Mutational analysis of a nanobody designed against DNA polymerase III subunit chi

The target was DNA polymerase III subunit chi from Gammaproteobacteria.

Target sequence: MTQIDFYVLDQGNKREAESFACRLLEKAVQTSEVIYVHTASLLQAQQLDALLWTYREDSFLPHALYDEEKEAAIPIRIGFAAPDTDYLENMATNGLLVNLTTETPAFYRAFPRMMEIVFSDPSMQQLARERYRQYREEGHSINTHKIKAKEA

Starting nanobody (numbered sequentially, not by an antibody scheme): QVQLQESGGGLVQAGGSLRLSCAASGRTFSFIIMGWFRQAPGKEREFVTAIYWKTGKTNYADSVKGRFTISRDNAKNTAYLQMNSLKPEDTAVYYCAGTRPTVSPTATLPVYWGQGTQVTVSS

Predicted starting complex, target first:
């Protein structure tokens, strides 16, 4: 069973959603979760990698692209494809999956928790409602959080 | 305990160069990532550059790309910041920071900060 949290932004674009995701990553690291961020492409992964260096003005948040620095115990990894089986096995206890894509990651059940970040775009919201129904039908626990622009 | 100490700051004319050092001390030194941040008077601290310790991969803020170079010396437990073509807007206190592994499999990576070194670039 995977605990699923939907974070639905009431306004903003992809960039604002990625900034909100960085705030969630910081909070998750503070609670000792090990994080895999699933993005739609190498370009999106690289943009988030760069953003994590600059969004945080008062502290240093350790992160790396999934395919880089593999021997280091880094709490935040960013990718755009399915992780290796060995990596997924290590996520079973306190792994957090953050989905920034519009599709259900095929590997999501390997994680005890998943966060879904939903842009304020009608087509993205429709795709997210489809994923919500899928997770509900599969018997997962789901929480939905509506995020106002001031909170983002 | 790990302590970071910056050195190499000072006064330089615009267009000049400086090399900062960040020396790490402690019983076991095995950084995962080291980096440099800076804070100008009246401004918030900002990211300058970082280096991944094992691979040497680097990241740079756009404002310093092409002018600044980060490097490391594993034998000395030291990171360096070579700053070339300095501008008055590079005037700031420069802080080094680093992360290292923890013994806990679920703990966050602790972050260590230096005390800072002043860089002043005159017109």
């Amino acid at each position: 069973m995977t605990q699923i949290d939907f974070y639905v932004l009431d306004q903003g674009n992809k960039r604002e959603a990625e900034s909100f995701a960085c705030r969630l990553l910081e909070k998750a690291v503070q609670t000792s979760e090990v994080i895999y961020v699933h993005t739609a492409s190498l370009l999106q992964a690289q943009q988030l990698d760069a953003l994590l260096w600059t969004y945080r003005e008062d502290s240093f948040l350790p992160h790396a692209l999934y395919d880089e620095e593999k021997e280091a115990a880094i709490p935040i990894r960013i990718g755009f494809a399915a992780p290796d089986t060995d990596y997924l096995e290590n996520m079973a206890t306190n792994g957090l999956l953050v989905n920034l894509t519009t599709e259900t990651p095929a590997f999501y059940r390997a994680f005890p928790r998943m966060m879904e970040i939903v842009f304020s775009d009608p087509s993205m919201q429709q795709l997210a409602r489809e994923r919500y129904r899928q997770y509900r039908e599969e018997g997962h626990s789901i929480n939905t959080h509506k995020i106002k622009a001031k909170e983002a | 305990q790990v302590q970071l100490q910056e050195s190499g700051g000072g006064l330089v004319q615009a267009g000049g160069s400086l090399r900062l050092s960040c020396a790490a001390s402690g019983r076991t030194f095995s950084f995962i990532i080291m980096g440099w941040f800076r804070q100008a008077p009246g401004k918030e601290r900002e990211f300058v550059t970082a280096i991944y310790w094992k691979t040497g991969k680097t990241n740079y803020a756009d404002s310093v790309k092409g002018r600044f170079t980060i490097s490391r010396d594993n034998a000395k437990n030291t990171a360096y910041l070579q700053m070339n073509s300095l501008k008055p807007e590079d005037t700031a206190v420069y802080y080094c920071a680093g992360t290292r592994p923890t013994v806990s499999p679920t703990a966050t990576l602790p972050v260590y900060w230096g005390q800072g070194t002043q860089v002043t670039v005159s017109s």

All structures and effects on binding described here came from computation, and none from experiment.

(1) The first candidate carried A107P in CDR3, where the alanine had no stable contact with the target. Its affinity was estimated to be higher than that of the starting design, and it became the template. Pro107 lay against target Ser32 and Val34, although binder Thr108 lost its contact with target Val29. The proline ring probably added packing surface and may also have stiffened the loop.

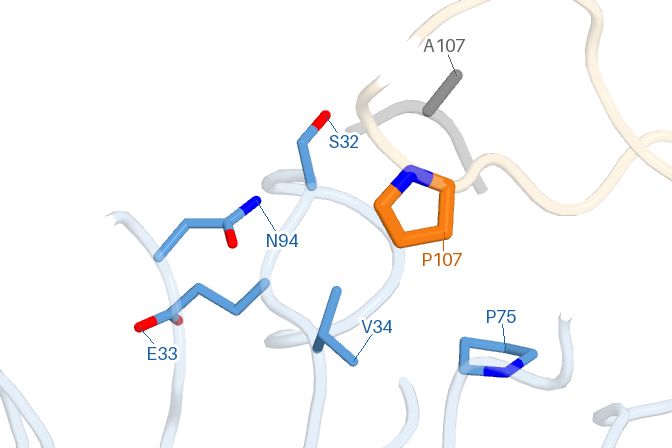
A107P near target Ser32 and Val34, with the old side chain in gray, the new one in orange and target residues in blue. Each close-up shows one of several predicted models, with close polar atoms joined by dashes; some don't hold up in repeat predictions, and the text doesn't count them.

(2) Y52H in CDR2 was combined with T108S in CDR3. Tyr52 had contacted target Trp53 and Glu69 and hydrogen-bonded to the His63 backbone, whereas binder Thr108 had no consistent partner. The predicted effect was a much looser hold, and the template was kept. His52 touched only target Ala64, and binder Ser108 remained unengaged. Loss of the tyrosine's packing and hydrogen bond was a plausible cause.

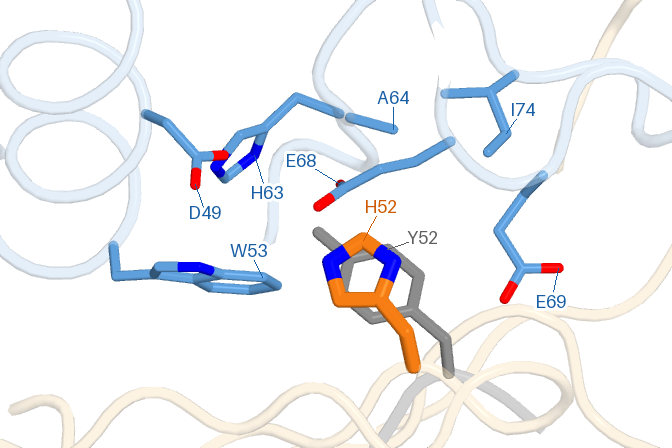
Y52H with target Trp53, His63, Ala64 and Glu69.

(3) G35N replaced a CDR1 glycine that grazed target Phe60, and K57T replaced a CDR2 lysine that formed a salt bridge with target Glu68. With both, the binder was expected to bind far less avidly, and neither was retained. No reliable complex was obtained, so crowding at position 35 and loss of the charge pair remained conjectures.

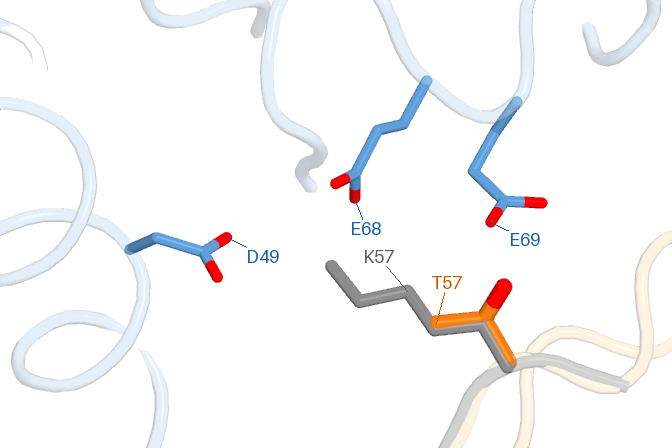
K57T, superimposed on the template pose, with target Asp49, Glu68 and Glu69.

(4) P101R and T108S altered two CDR3 residues that lacked persistent target contacts. In the prediction, this candidate performed better than the template and replaced it. The binder shifted, with Arg101 hydrogen-bonding to the backbone of target Val29, Gln30 and Ser32, and binder Ser108 just reaching target Gln30. Binder Ile32 and Ala50 gained contacts with target Pro62 and Phe60, respectively, while a few others lapsed. Arginine's reach and multiple hydrogen-bond donors suit exposed backbone carbonyls, but this comparison did not separate the two mutations.

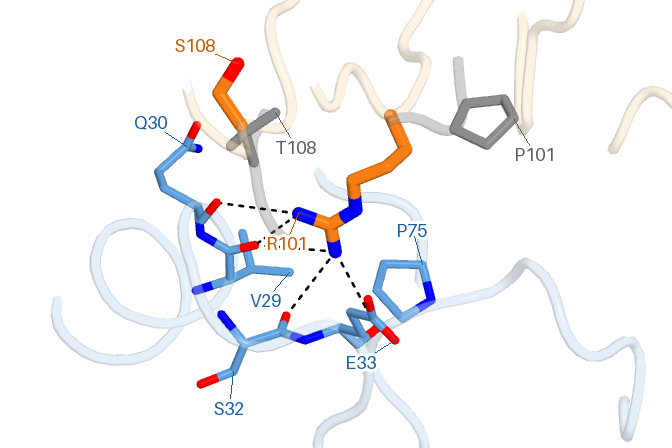
P101R and T108S with target Val29, Gln30 and Ser32, the earlier binder superimposed on the new pose.

(5) T102G removed a CDR3 side chain that had no regular contact with the target. Affinity was estimated to be close to that of the template, which was kept. Gly102 also found no partner. Binder Leu109 gained contact with target Pro75, while binder Arg101 lost its hydrogen bonds to the target backbone, suggesting that these bonds were either compensated for or individually modest.

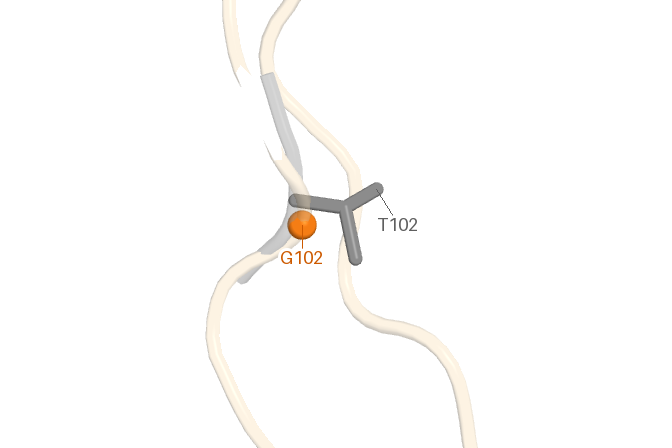
T102G, with no target residue near enough to be shown.

(6) Y52W changed the CDR2 tyrosine, which now rested against target Trp53, His63 and Ile74 and bonded to the His63 backbone. The computed hold on the target was much looser, and the mutation was discarded. The binder could not be placed with confidence. The larger indole may have been unable to fit this site while preserving the backbone bond.

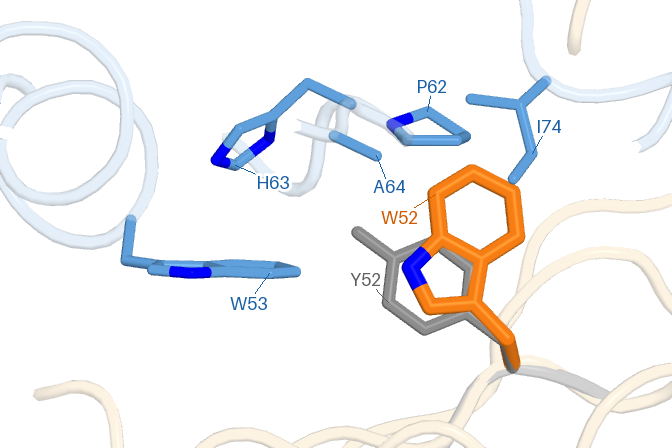
Y52W, overlaid on the template pose, with target Trp53, His63 and Ile74.

(7) G35I was paired with T55A in CDR2. Gly35 had lightly touched target Phe60, and binder Thr55 had brushed target Glu69 and Glu71. The resulting binder was predicted to bind far less avidly, so the template stood. No dependable structure emerged. A branched side chain at position 35 might have crowded target Phe60, although removal of the threonine hydroxyl could also have mattered.

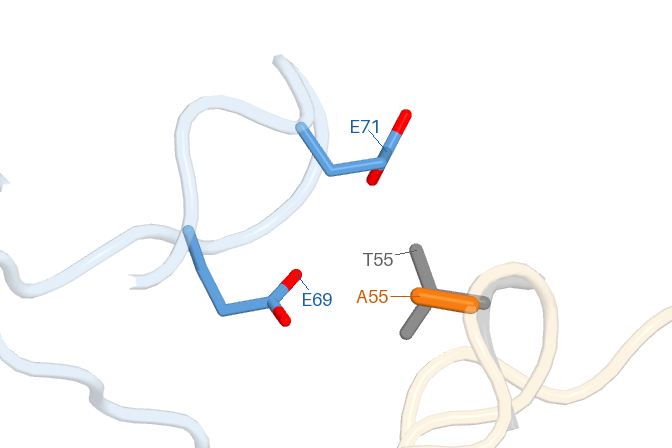
T55A, overlaid on the template pose, with target Glu69 and Glu71.

(8) G35P alone replaced the glycine at the edge of target Phe60. As modelled, the candidate performed worse than the template and was dropped. Pro35 pressed against target Trp53 and Phe60, but the binder moved, separating its Ile32 from target Pro62 and its Ala50 from target Phe60. Filling this space apparently displaced neighboring contacts, and proline may also have strained the strand.

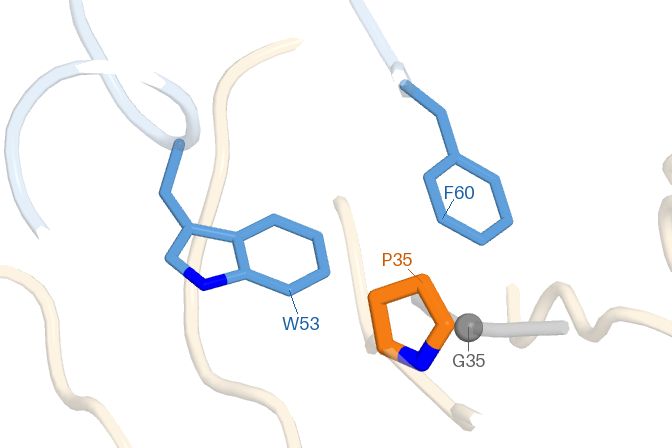
G35P with target Trp53 and Phe60.

(9) G35L changed the same glycine, and L109V shortened a CDR3 leucine that contacted target Val29 and Pro62 and bonded through its backbone to target Gln30. Estimated affinity was far lower than that of the template, which was retained. In a shifted pose, Leu35 met target Trp53 and Phe60, and Val109 reached only target Pro75. Binder Ile33 left target Phe60, and binder Arg45 lost its salt bridge to target Asp58. Added bulk at 35, reduced reach at 109, or both could have been responsible.

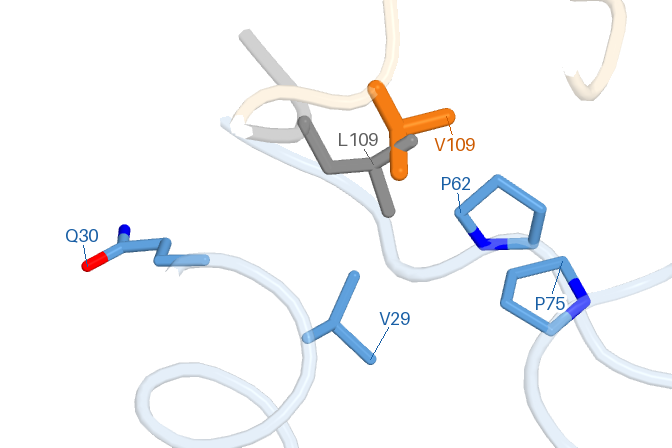
L109V with target Val29, Gln30, Pro62 and Pro75.

(10) Y52H and T55S were introduced together in CDR2. Tyr52 had engaged target Trp53, His63 and Ile74, while binder Thr55 had only skimmed target Glu69 and Glu71. The predicted hold was tighter, and this candidate became the template. His52 preserved the bond to the target His63 backbone and the contact with Ile74, and binder Ser55 hydrogen-bonded to target Glu69. Binder Arg101 lost its bond to target Ser32. Histidine had not made the backbone bond in candidate 2, so its value probably depended on context, such as the nearby serine or the pose adopted since then.

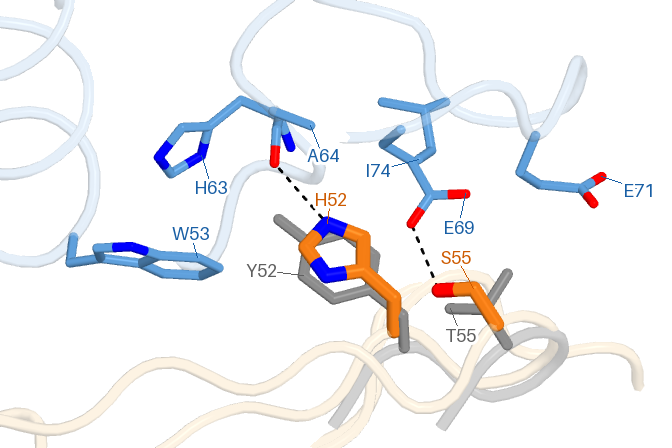
Y52H and T55S with target His63, Glu69 and Ile74.

(11) K54R and S55P replaced adjacent CDR2 residues, which had formed a salt bridge with target Glu71 and a hydrogen bond with target Glu69, respectively. With these mutations, the binder was expected to bind much less avidly, and both were set aside. Its placement on the target was uncertain. Arginine conserves the charge, whereas proline removes the hydroxyl and constrains the backbone, but their separate effects were unknown.

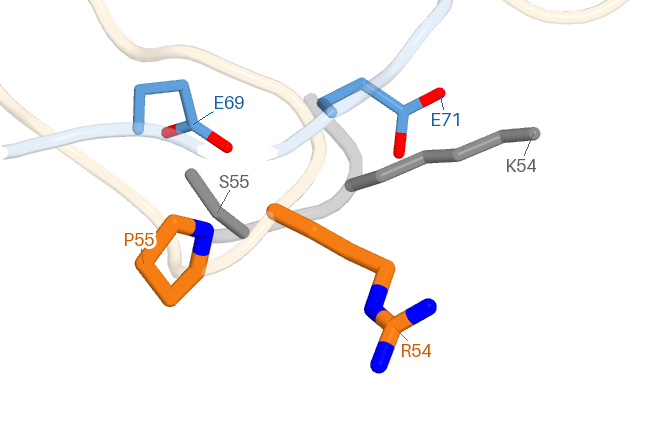
K54R and S55P, superimposed on the template pose, with target Glu69 and Glu71.

(12) S55G removed the hydroxyl bonded to target Glu69, and L109M replaced the leucine engaging target Val29, Gln30 and Pro62. This candidate was computed to perform far worse than the template and was not carried forward. Gly55 had no lasting contact, while Met109 lay against target Pro62 and Pro75 but no longer engaged Val29 or Gln30. Weakened anchoring in two loops at once may have accounted for the decline.

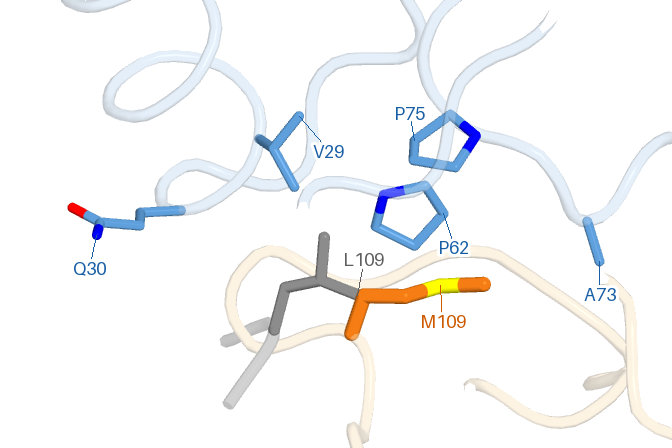
L109M with target Val29, Gln30, Pro62 and Pro75.

(13) I33T in CDR1 accompanied R101Y. Ile33 had nestled against target Trp53, Phe60 and Pro62, and binder Arg101 had bonded to the target Val29 backbone. Affinity was estimated to be much lower, leaving the template unchanged. Thr33 retained target Trp53 and Phe60 but not Pro62, while binder Tyr101 leaned on target Val29 and bonded to the Ser32 backbone. Binder Thr99 also lost its bond to the target Phe60 backbone. A smaller, polar residue probably suited the hydrophobic patch poorly, though the tyrosine could have contributed.

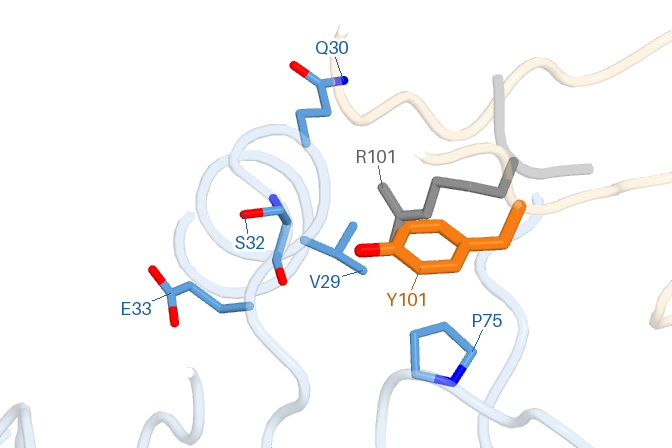
R101Y with target Val29, Gln30 and Ser32.

(14) G35R and L109I changed the glycine bordering target Phe60 and the leucine adjoining target Val29, Gln30 and Pro62. The binder was predicted to bind far less avidly, and the template was kept. No trustworthy pose was available to explain this. A long, charged side chain would plausibly fit badly beside the target's aromatic rings, and isoleucine's different branching may have altered CDR3 packing.

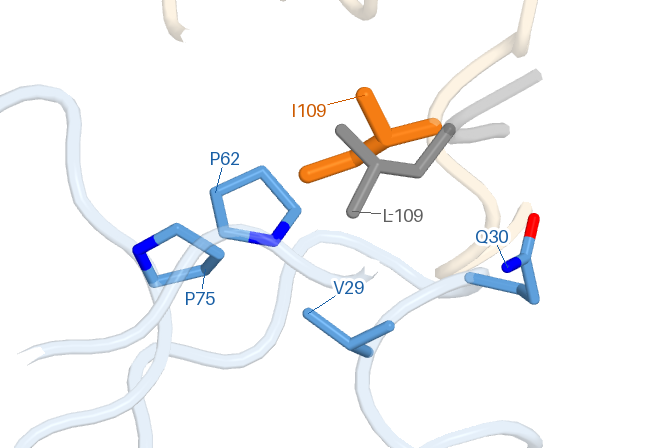
L109I, overlaid on the template pose, with target Val29, Gln30 and Pro62.

(15) R101P restored the original proline in place of the arginine bonded to the target Val29 backbone. The modelled hold became much looser, so arginine was retained. Pro101 made no stable contact, and the binder shifted, drawing its Ile32 away from target Pro62 and Ala73 while forming new contacts elsewhere. This single reversion showed that the predictions favored arginine over proline, possibly because it helped set the overall pose.

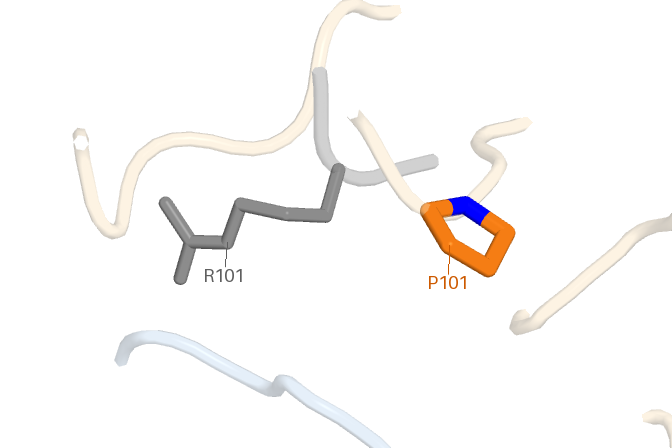
R101P, with the earlier binder superimposed on the new pose and no target residue near enough to be shown.

(16) A97T enlarged an alanine at the base of CDR3 that sat against target Phe60. The candidate performed far worse than the template in the prediction and was discarded. Thr97 still contacted target Phe60, but the binder moved and its Ile32 lost target Pro62 and Ala73. A new salt bridge between binder Lys57 and target Asp49 evidently did not compensate. As at position 35, there seemed to be little spare room around the target's phenyl ring.

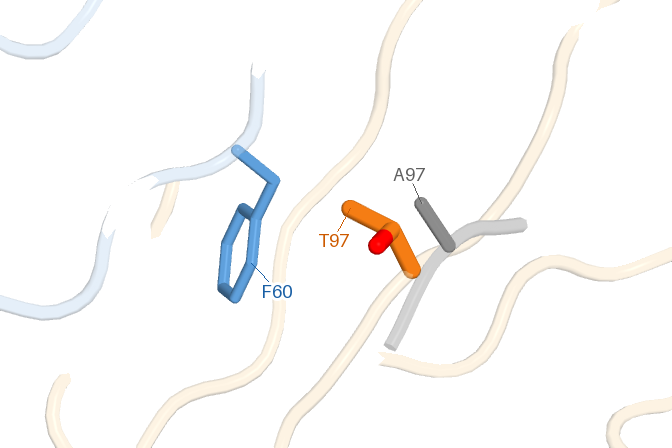
A97T with target Phe60.

(17) P107Y replaced the CDR3 proline, which by then only brushed target Gln30, Thr31 and Ser32. With tyrosine, the binder was expected to bind less avidly, and proline was kept. Tyr107 rested on target Ser32, but the hydrogen bonds from binder Arg101 to target Val29 and from binder Ser108 to target Gln30 disappeared. Proline may therefore have served mainly to shape the loop for its neighbors.

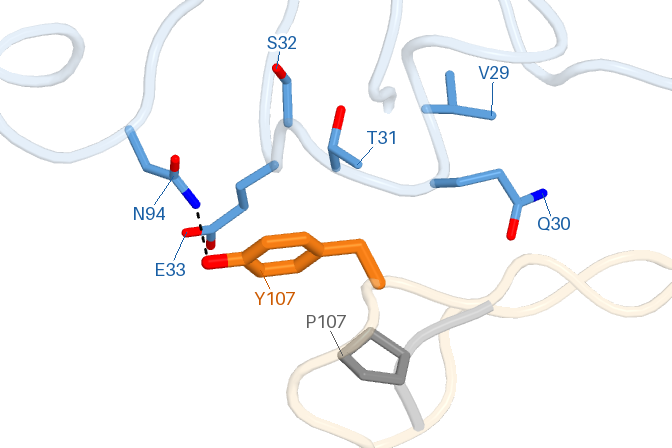
P107Y with target Val29, Gln30, Thr31 and Ser32.

(18) H52E was combined with R101Y. His52 had bonded to the target His63 backbone and touched Ile74, and binder Arg101 had bonded to the target Val29 backbone. Estimated affinity was far below that of the template, which was retained. Glu52 kept only target Ile74, while binder Tyr101 bonded to target Glu71 and contacted Ala73. Binder Ser55 lost its bond to target Glu69. The missing backbone bonds, together with a negative charge near the target's acidic loop, offered a likely explanation.

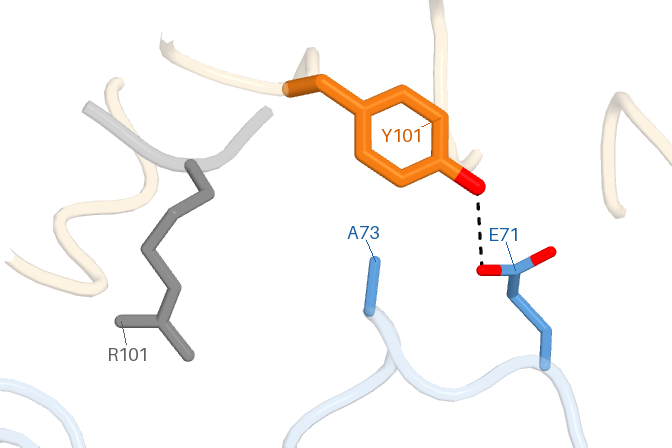
R101Y with target Glu71 and Ala73, the earlier binder superimposed on the new pose.

The best design overall was candidate 10, which carried Y52H, T55S, P101R, A107P and T108S. It was predicted to bind far better than the starting nanobody, and its interface was modelled with confidence.

Final sequence: QVQLQESGGGLVQAGGSLRLSCAASGRTFSFIIMGWFRQAPGKEREFVTAIHWKSGKTNYADSVKGRFTISRDNAKNTAYLQMNSLKPEDTAVYYCAGTRRTVSPTPSLPVYWGQGTQVTVSS

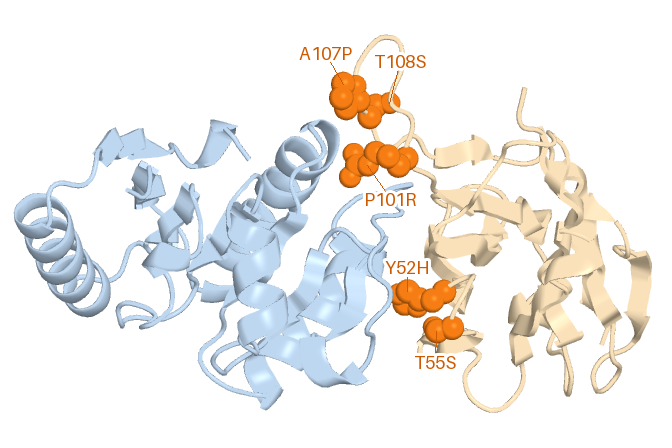
The final complex, with the target in pale blue, the binder in pale orange and side chains that differ from the start as orange spheres.

Taken together, the predictions favored a closely fitting hydrophobic surface over target Trp53, Phe60 and Pro62, supplied by binder Ile33, Phe37, Phe47, Ala50, Leu109 and Val111. Small residues were preferred beside target Phe60, namely glycine at binder position 35 and alanine at 97. Around this core, the favored CDR2 offered His52 to the target His63 backbone, a cationic Lys54 to target Glu71 and the Ser55 hydroxyl to target Glu69, while framework Arg45 paired with target Asp58. In CDR3, the predictions favored proline at 107 and arginine at 101, with the arginine and the backbone of binder residues 108 and 109 hydrogen-bonding to target Val29 and Gln30. They disfavored added bulk at 35 or 97, tryptophan at 52, proline at 101 and tyrosine at 107. Candidates that replaced Leu109, placed threonine at 33 or glutamate at 52, or removed the hydroxyl at 55 also had much lower predicted affinity, although each of those mutations was examined only alongside another.